The starting design was a 63-residue minibinder that laid two helices across a mostly helical face of its target, an anti-sigma factor antagonist from Actinomycetota. All structures and binding outcomes here were predicted, not measured.

Target sequence: MDLSITRVDHGDRTVVHLGGEIDVYTAPLVREKLDEQIQAGRTDLVVDLTNVTFLDSTGLGVLVGRLKLARTRGGALRLVGTEERVLKVFSITGLDKVFEIHPDVESALAAAEAEASRPPTVTPGDRRP

Starting binder: PPSPAEESAARLERELMAAFGELLETVRQLQAAEPGSGESRRLERKRQAVYRRLMEIVRQTLQ

The two are predicted to dock like this:
């Protein structure tokens, strides 16, 4: 199979596991699956690239677009990845400075929980001007 | 038919895909070029220009 996509909910977060190759032929399926989650209100996303073996410019565009969409809805999109070929693509393109990339799903979920638990930094009672 | 905002978002996404592709290809060409050659220096300047343009498009998309 060229691409596998599975979804698992972890409380208020949704993990989307991708496997295989993400290119011009399969990236639309990734876009559709992520859009489905966001439209359903599941906007705190973890996209797991651990089993992704190839990722091209089309796939990168889809991921940036979905990061924007999730943020527009007040959510987030975090990545999981360990494969050096894939991580190098993020490094070359500068997207490692744009995405939170975690070594495993547990780390990404812990970061999401920590962010959700933080007090807002700009409320009148929380921060001095 | 899509709104003007949806058309603008789609255009930015296509620009991202094109810029990612150009950057990755430029890096591949640099890996094949003779270190220290004029071609290598030209490709490095191209890589830097594409990278700067790419980061601007990413910023626009995410704002």
């Amino acid at each position: 199979m060229d691409l596998s996509i599975t979804r698992v909910d972890h409380g208020d977060r949704t993990v989307v596991h991708l496997g295989g190759e993400i290119d011009v032929y399969t990236a639309p399926l990734v876009r559709e699956k992520l859009d489905e989650q966001i439209q359903a209100g599941r906007t705190d996303l973890v996209v797991d690239l651990t089993n992704v073996t190839f990722l091209d410019s089309t796939g990168l565009g889809v991921l940036v677009g979905r990061l924007k969409l999730a943020r527009t809805r007040g959510g987030a999109l975090r990545l999981v990845g360990t494969e050096e070929r894939v991580l190098k693509v993020f490094s070359i393109t500068g997207l490692d400075k744009v995405f939170e990339i975690h070594p495993d799903v547990e780390s990404a979920l812990a970061a999401a929980e920590a962010e959700a638990s933080r007090p807002p930094t700009v409320t009148p009672g929380d921060r001095r001007p | 038919p899509p709104s003007p905002a949806e058309e603008s978002a789609a255009r930015l996404e296509r620009e991202l895909m094109a810029a990612f592709g150009e950057l990755l290809e430029t890096v591949r060409q640099l890996q094949a070029a003779e270190p220290g050659s004029g071609e290598s220096r030209r490709l490095e300047r191209k890589r830097q220009a594409v990278y700067r343009r790419l980061m601007e498009i990413v910023r626009q998309t995410l704002q």

On the binder's first helix, E13 formed salt bridges with target R31 and R66, while L16, M17 and F20 covered the target stretch from S57 to V64. Binder F20 also reached target T93 and L95, and binder L23, L24 and V27 gathered around target I92. The second helix ran back past target T93, G94 and V98, bringing the binder's C-terminus to target L67 and K68.

Each design below was made from, and compared with, the best one so far, which I call the reference.

## Design 1: F20H/L24I

On the first helix, binder F20 had contacted target S57, L60, G61, V64, T93 and L95, and binder L24 had rested on target I92 and T93. The predicted verdict on F20H/L24I was a large loss. H20 kept only target S57, L60 and T93, and I24 made no lasting contact. A polar ring may have suited this largely nonpolar patch poorly, but the two substitutions could not be judged separately.

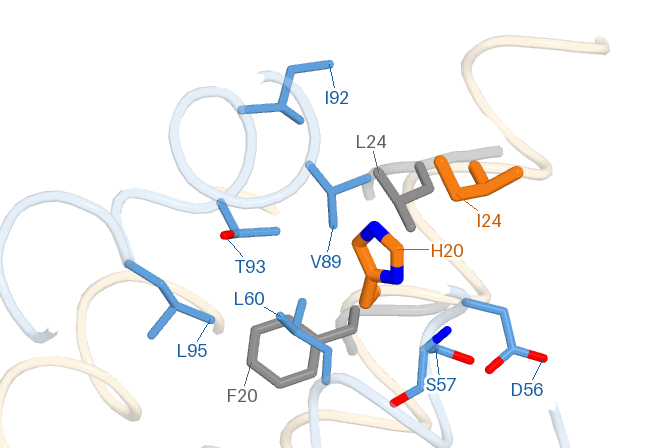
Binder F20H/L24I, with old side chains in gray, new ones in orange and target residues, including S57, L60, I92 and T93, in blue. Dashes in these pictures mark polar contacts in a single prediction; the discussion ignores those that don't recur across predictions.

## Design 2: Q31E/Y51H

Binder Q31, on the first helix, had no stable partner, while Y51, on the second, lay against target T93 and G94. The binding outlook for Q31E/Y51H was computed as positive, and this design became the reference. H51 hydrogen-bonded to the backbone of target T93, and E31 grazed target K88. The new bond, the charge attraction or both may have outweighed the contacts lost at binder M55, V58 and T61.

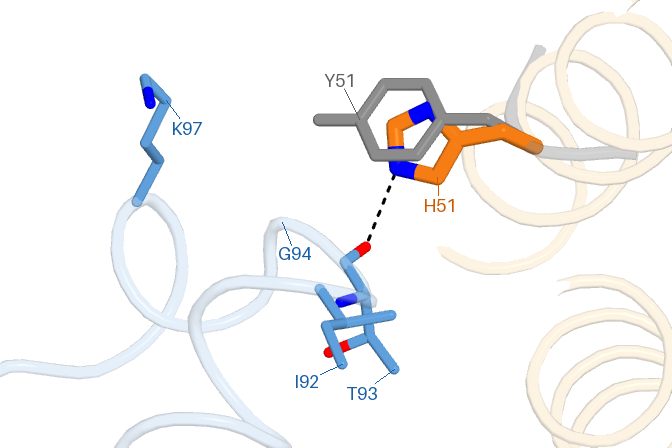
Binder Y51H beside target I92, T93, G94 and K97.

## Design 3: E13Q/T61S

Binder E13 had paired with target R31 and R66, and binder T61 had lightly touched target V64 and K68. In terms of predicted binding, E13Q/T61S was a long step backward from the reference. The binder could not be placed reliably. Glutamine is about the size of glutamate but offers the arginines no countercharge, which made E13Q the likelier cause, though it was not tested alone.

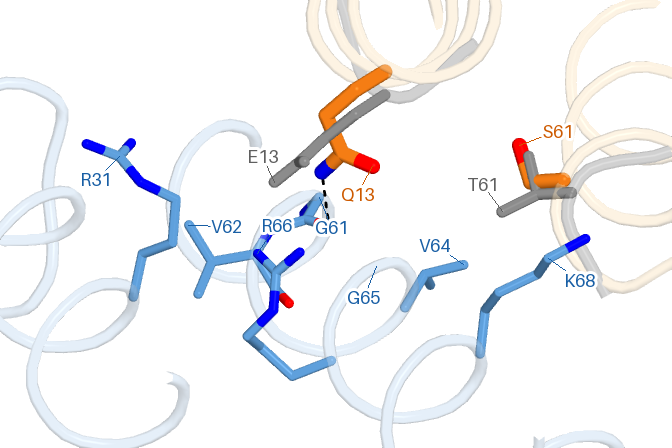
Binder E13Q/T61S with target R31, V64, R66 and K68.

## Design 4: E13Q/L24K

The same substitution of the salt-bridging E13 came with a lysine at binder L24, which had skimmed target S57, L60, I92 and T93. E13Q/L24K was expected to weaken the complex greatly. Again, no trustworthy arrangement emerged. That added to the suspicion that position 13 needed its charge, although a lysine beside nonpolar target residues could have been costly too.

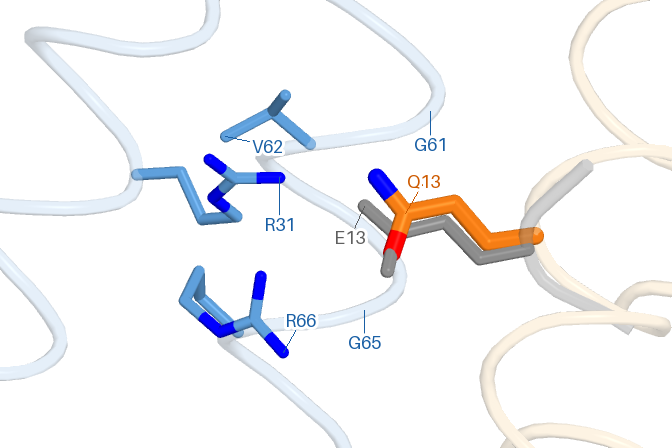
Binder E13Q near target R31, G61 and R66.

## Design 5: M17Y

Binder M17, on the first helix, had lain over target T58 and G61. The modelled verdict on M17Y was a loss. Y17 kept both contacts and hydrogen-bonded to target R31, but binder E13 came off target G61. The rigid ring may have crowded the neighbouring glutamate in a way flexible methionine did not.

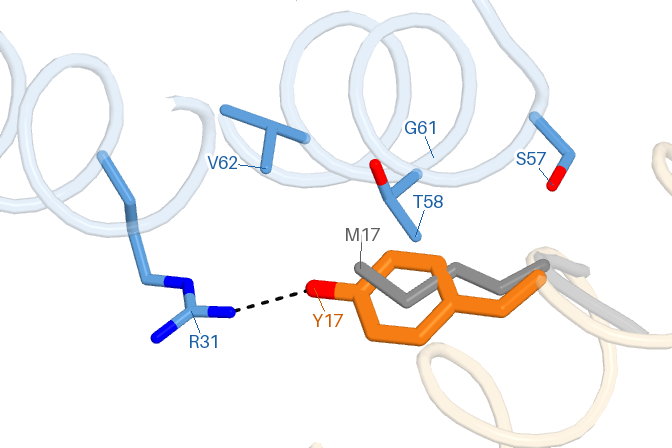
Binder M17Y with target R31, T58 and G61.

## Design 6: L62Y

At the end of the second helix, binder L62 had nestled against target L67 and K68. For L62Y, the predicted binding outlook was strongly negative. Y62 lay against target R71 instead, and binder H51 and Q63 lost their hydrogen bonds to the target. Tyrosine was probably a poor fit for the leucine's spot, with effects that spread along the helix.

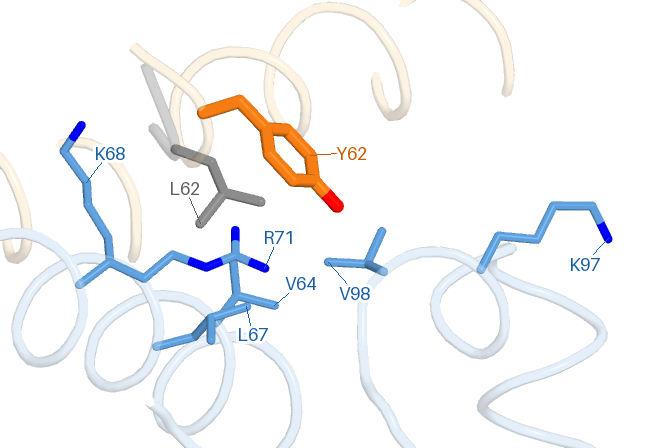
Binder L62Y among target L67, K68 and R71.

## Design 7: L16F

Binder L16, on the first helix, had leaned on target V64. As far as modelled binding went, L16F fell far behind the reference. F16 reached target L60, G61, V64, T93 and L95, but the binder shifted, and its F20 lost target G61 and V64. The larger ring apparently competed with its neighbours for the same surface, so its extra contacts did not mean a better fit.

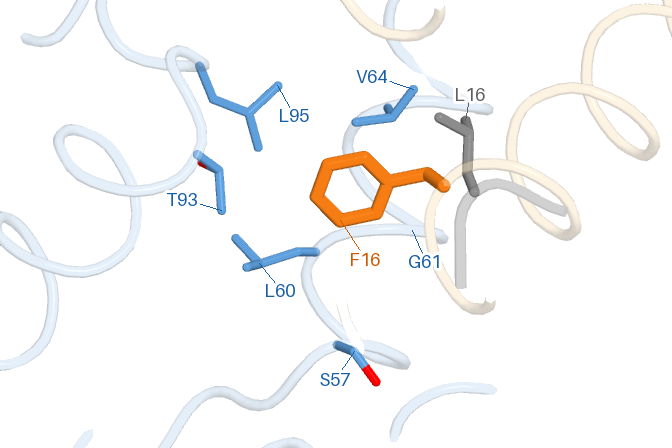
Binder L16F with target L60, G61, V64, T93 and L95.

## Design 8: L54F

Binder L54, on the second helix, had made only glancing contact with target T93. L54F was expected to leave the complex much weaker. There was no dependable structure to inspect, so I could only guess that the bulky ring lacked room.

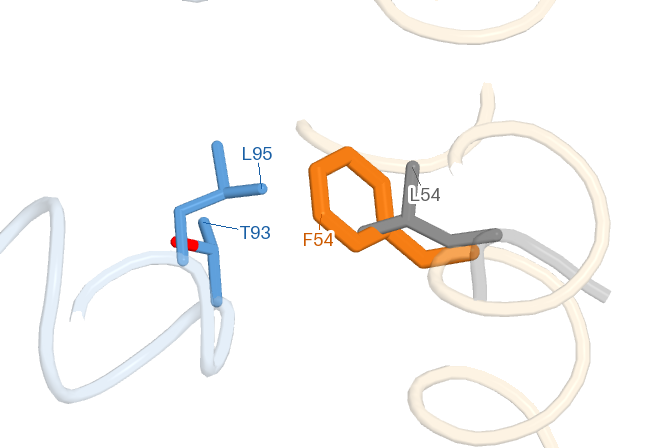
Binder L54F beside target T93 and L95.

## Design 9: E31G

Binder E31 had just reached target K88. The computed verdict on E31G was a loss. G31 had no persistent target contact. Glycine removed a charge that complemented the lysine and also tends to destabilize helices, and either effect could have been responsible.

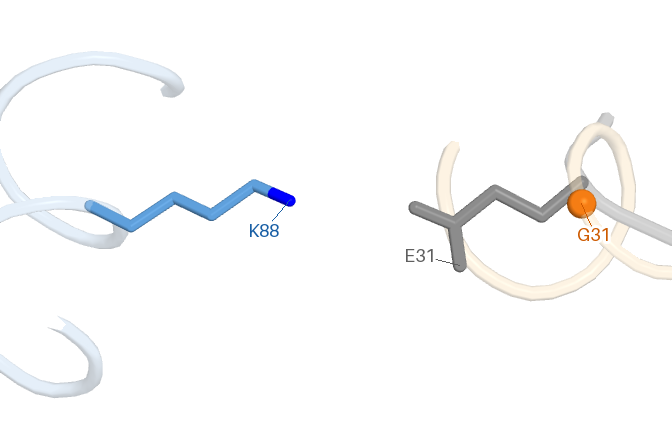
Binder E31G with target K88.

## Design 10: F20T/Q63A

Binder F20 had spanned the patch around target L60, V64 and T93, and the terminal Q63 had made a backbone hydrogen bond to target K68. The predicted outlook for F20T/Q63A was about neutral, so the reference stayed. T20 touched only target S57 and L60, while binder L24 settled onto target I92 and binder V58 onto target L95. A63 kept the backbone bond, which needs no particular side chain. The ring seemed dispensable, perhaps because other packing compensated.

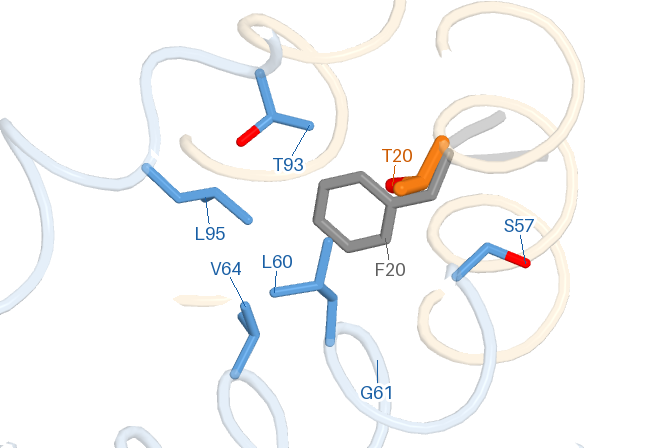
Binder F20T facing target S57, L60, V64 and T93.

## Design 11: M17H

The methionine at binder position 17 had covered target T58 and G61. In predicted binding, M17H was a major step down from the reference. H17 hydrogen-bonded to target S57 and T58 but left target G61. As with tyrosine, new hydrogen bonds did not rescue a polar ring here, possibly because they failed to repay the cost of shedding water.

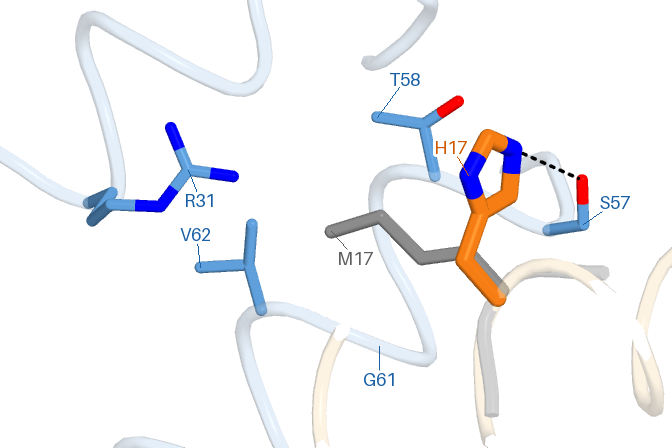
Binder M17H near target S57, T58 and G61.

## Design 12: T61Q

Binder T61, late in the second helix, had brushed target V64 and K68. T61Q was expected to weaken the complex. Binder Q61 and L62 made backbone hydrogen bonds to target K68 and R71, respectively, but binder H51 lost target T93 and binder Q63 lost its bond to target K68. The helix seemed to have traded its existing bonds for less useful ones.

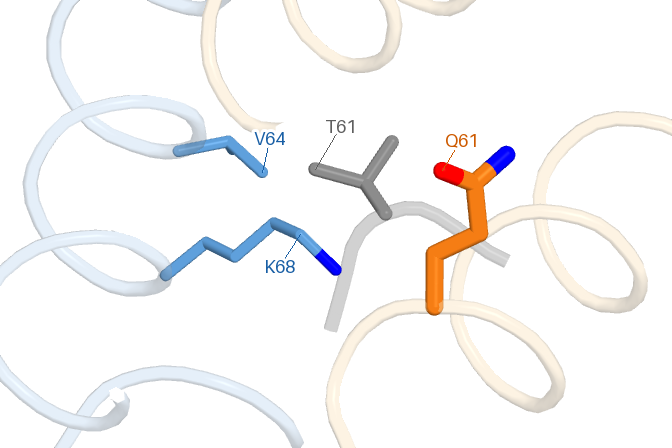
Binder T61Q beside target V64 and K68.

## Design 13: F20Y

This substitution added a hydroxyl to binder F20, whose partners had included target G61, V64 and L95. The predicted verdict on F20Y was a heavy loss. Y20 left those residues and picked up target D56 and V89, while binder M17 lost target G61. Together with the histidine design, this suggested that the site handled large rings with polar groups badly.

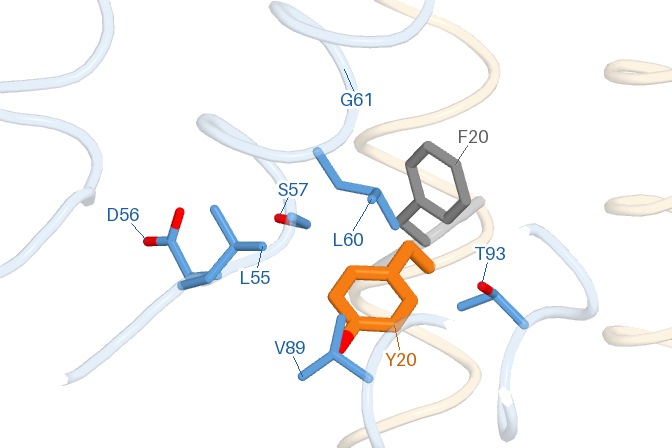
Binder F20Y among target D56, S57, L60, V89 and T93.

## Design 14: L62R

Binder L62 had sat against target L67 and K68. The computed binding outlook for L62R was sharply negative. R62 only skirted target R71, K97 and V98, and binder Q63 lost its bond to target K68. Arginine gave up the leucine's packing and was probably also repelled by this basic part of the target.

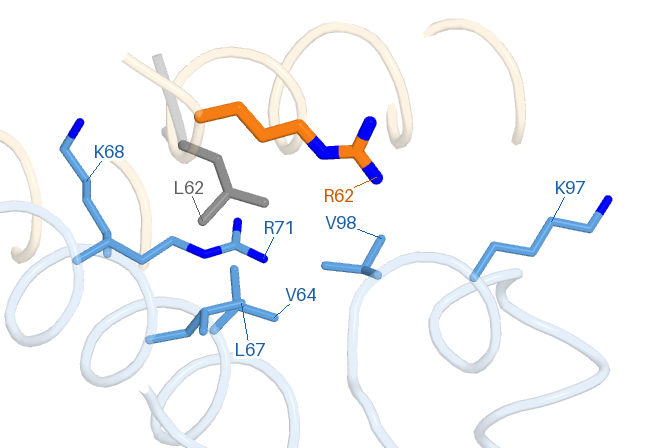
Binder L62R with target L67, K68, R71, K97 and V98.

## Design 15: S8R

Binder S8, early in the first helix, had no regular contact with the target. In terms of predicted binding, S8R was an improvement, and it joined Q31E/Y51H in the reference. R8 found no steady partner either, and the only gain was distant, between binder T61 and target V64. The contacts did not explain the result, though arginine does favor helices more than serine.

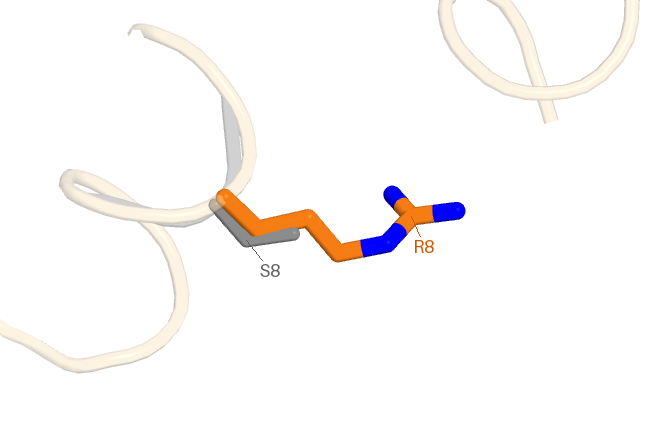
Binder S8R, with no target residue close enough to be drawn.

## Design 16: L24E/L62N

Binder L24 had lightly met target S57, L60, I92 and T93, and binder L62 had pressed on target L67 and K68. L24E/L62N was expected to weaken the complex severely. No convincing bound position was found. Making two leucines polar probably removed hydrophobic contact at both sites, but their shares of the damage were unknown.

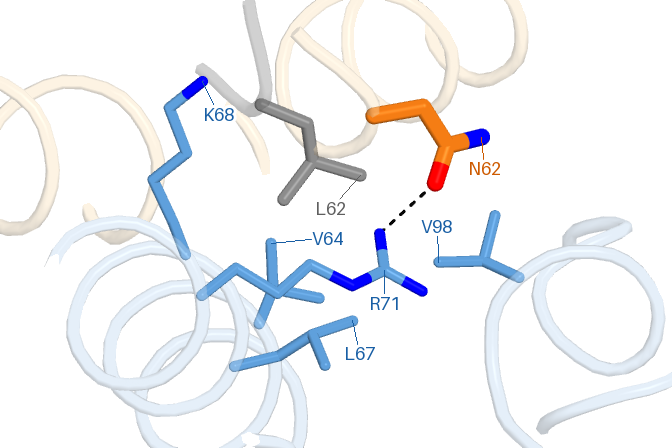
Binder L62N near target V64, L67 and K68.

## Design 17: L54H

Binder L54 had been in marginal contact with target T93. The modelled verdict on L54H was a loss. H54 rested on target T93 and hydrogen-bonded to its backbone, while binder H51 lost those same interactions. The two histidines appeared to compete for one partner, and neither ring tried at position 54 matched leucine.

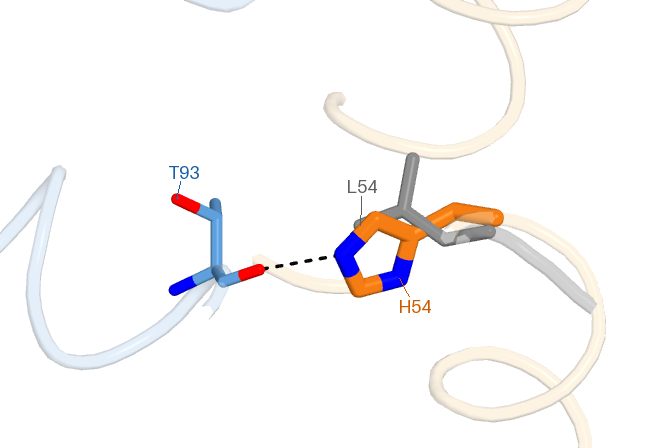
Binder L54H beside target T93.

## Design 18: F20A

Binder F20 had still been touching target S57, L60, G61, V64, T93 and L95. The predicted binding outlook for F20A was positive, and it became the reference. A20 touched only target S57, but binder M17 gained packing and a backbone hydrogen bond with that serine, and binder L24 reached target V89. Small, helix-friendly alanine probably let its neighbours sit closer to the target.

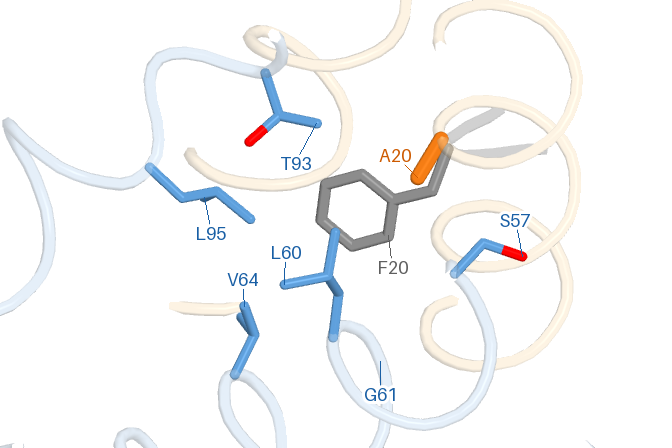
Binder F20A facing target S57, L60, G61, V64, T93 and L95.

## What the predictions favored

The best design overall was design 18, which carried S8R/F20A/Q31E/Y51H. It ranked far above the start in predicted binding, with a confidently modelled interface in which binder E31 formed a salt bridge to target K88.

Final binder: PPSPAEERAARLERELMAAAGELLETVRQLEAAEPGSGESRRLERKRQAVHRRLMEIVRQTLQ

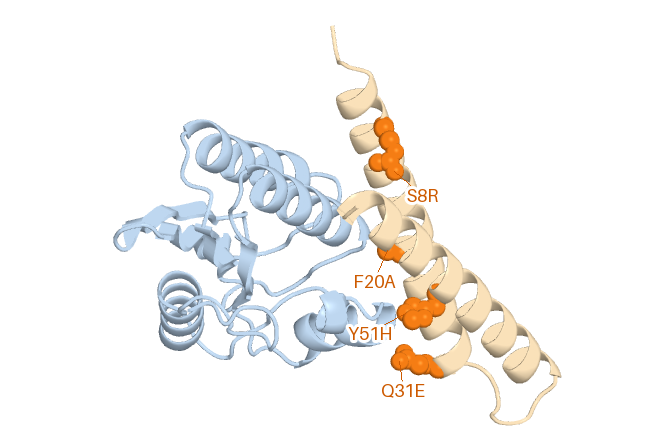
The final complex, with the target in pale blue, the binder in pale orange and side chains that differ from the start as orange spheres.

The predictions favored acidic residues at both ends of the first helix's contact strip: binder E13 for target R31 and R66, and binder E31 for target K88. Between them, they favored non-aromatic hydrophobic side chains at binder positions 16, 17 and 24, and a small alanine at 20. The evidence for positions 13 and 24 came only from paired substitutions, and binder L23 and V27, which covered target I92, were never varied. On the second helix, the preferred set was H51 bonded to the backbone of target T93 (introduced together with E31), leucine at 54, threonine at 61, and L62 against target V64, L67 and K68. Away from the interface, arginine was preferred to serine at binder position 8.

The binder substitutions to avoid, by these predictions, were rings at 16, 17, 54 and 62, polar rings at 20, glycine at 31, glutamine at 61 and positive charge at 62, and probably also neutralizing E13 or making L24 or L62 polar. A new hydrogen bond often came with worse predicted binding when it displaced contacts the binder already had.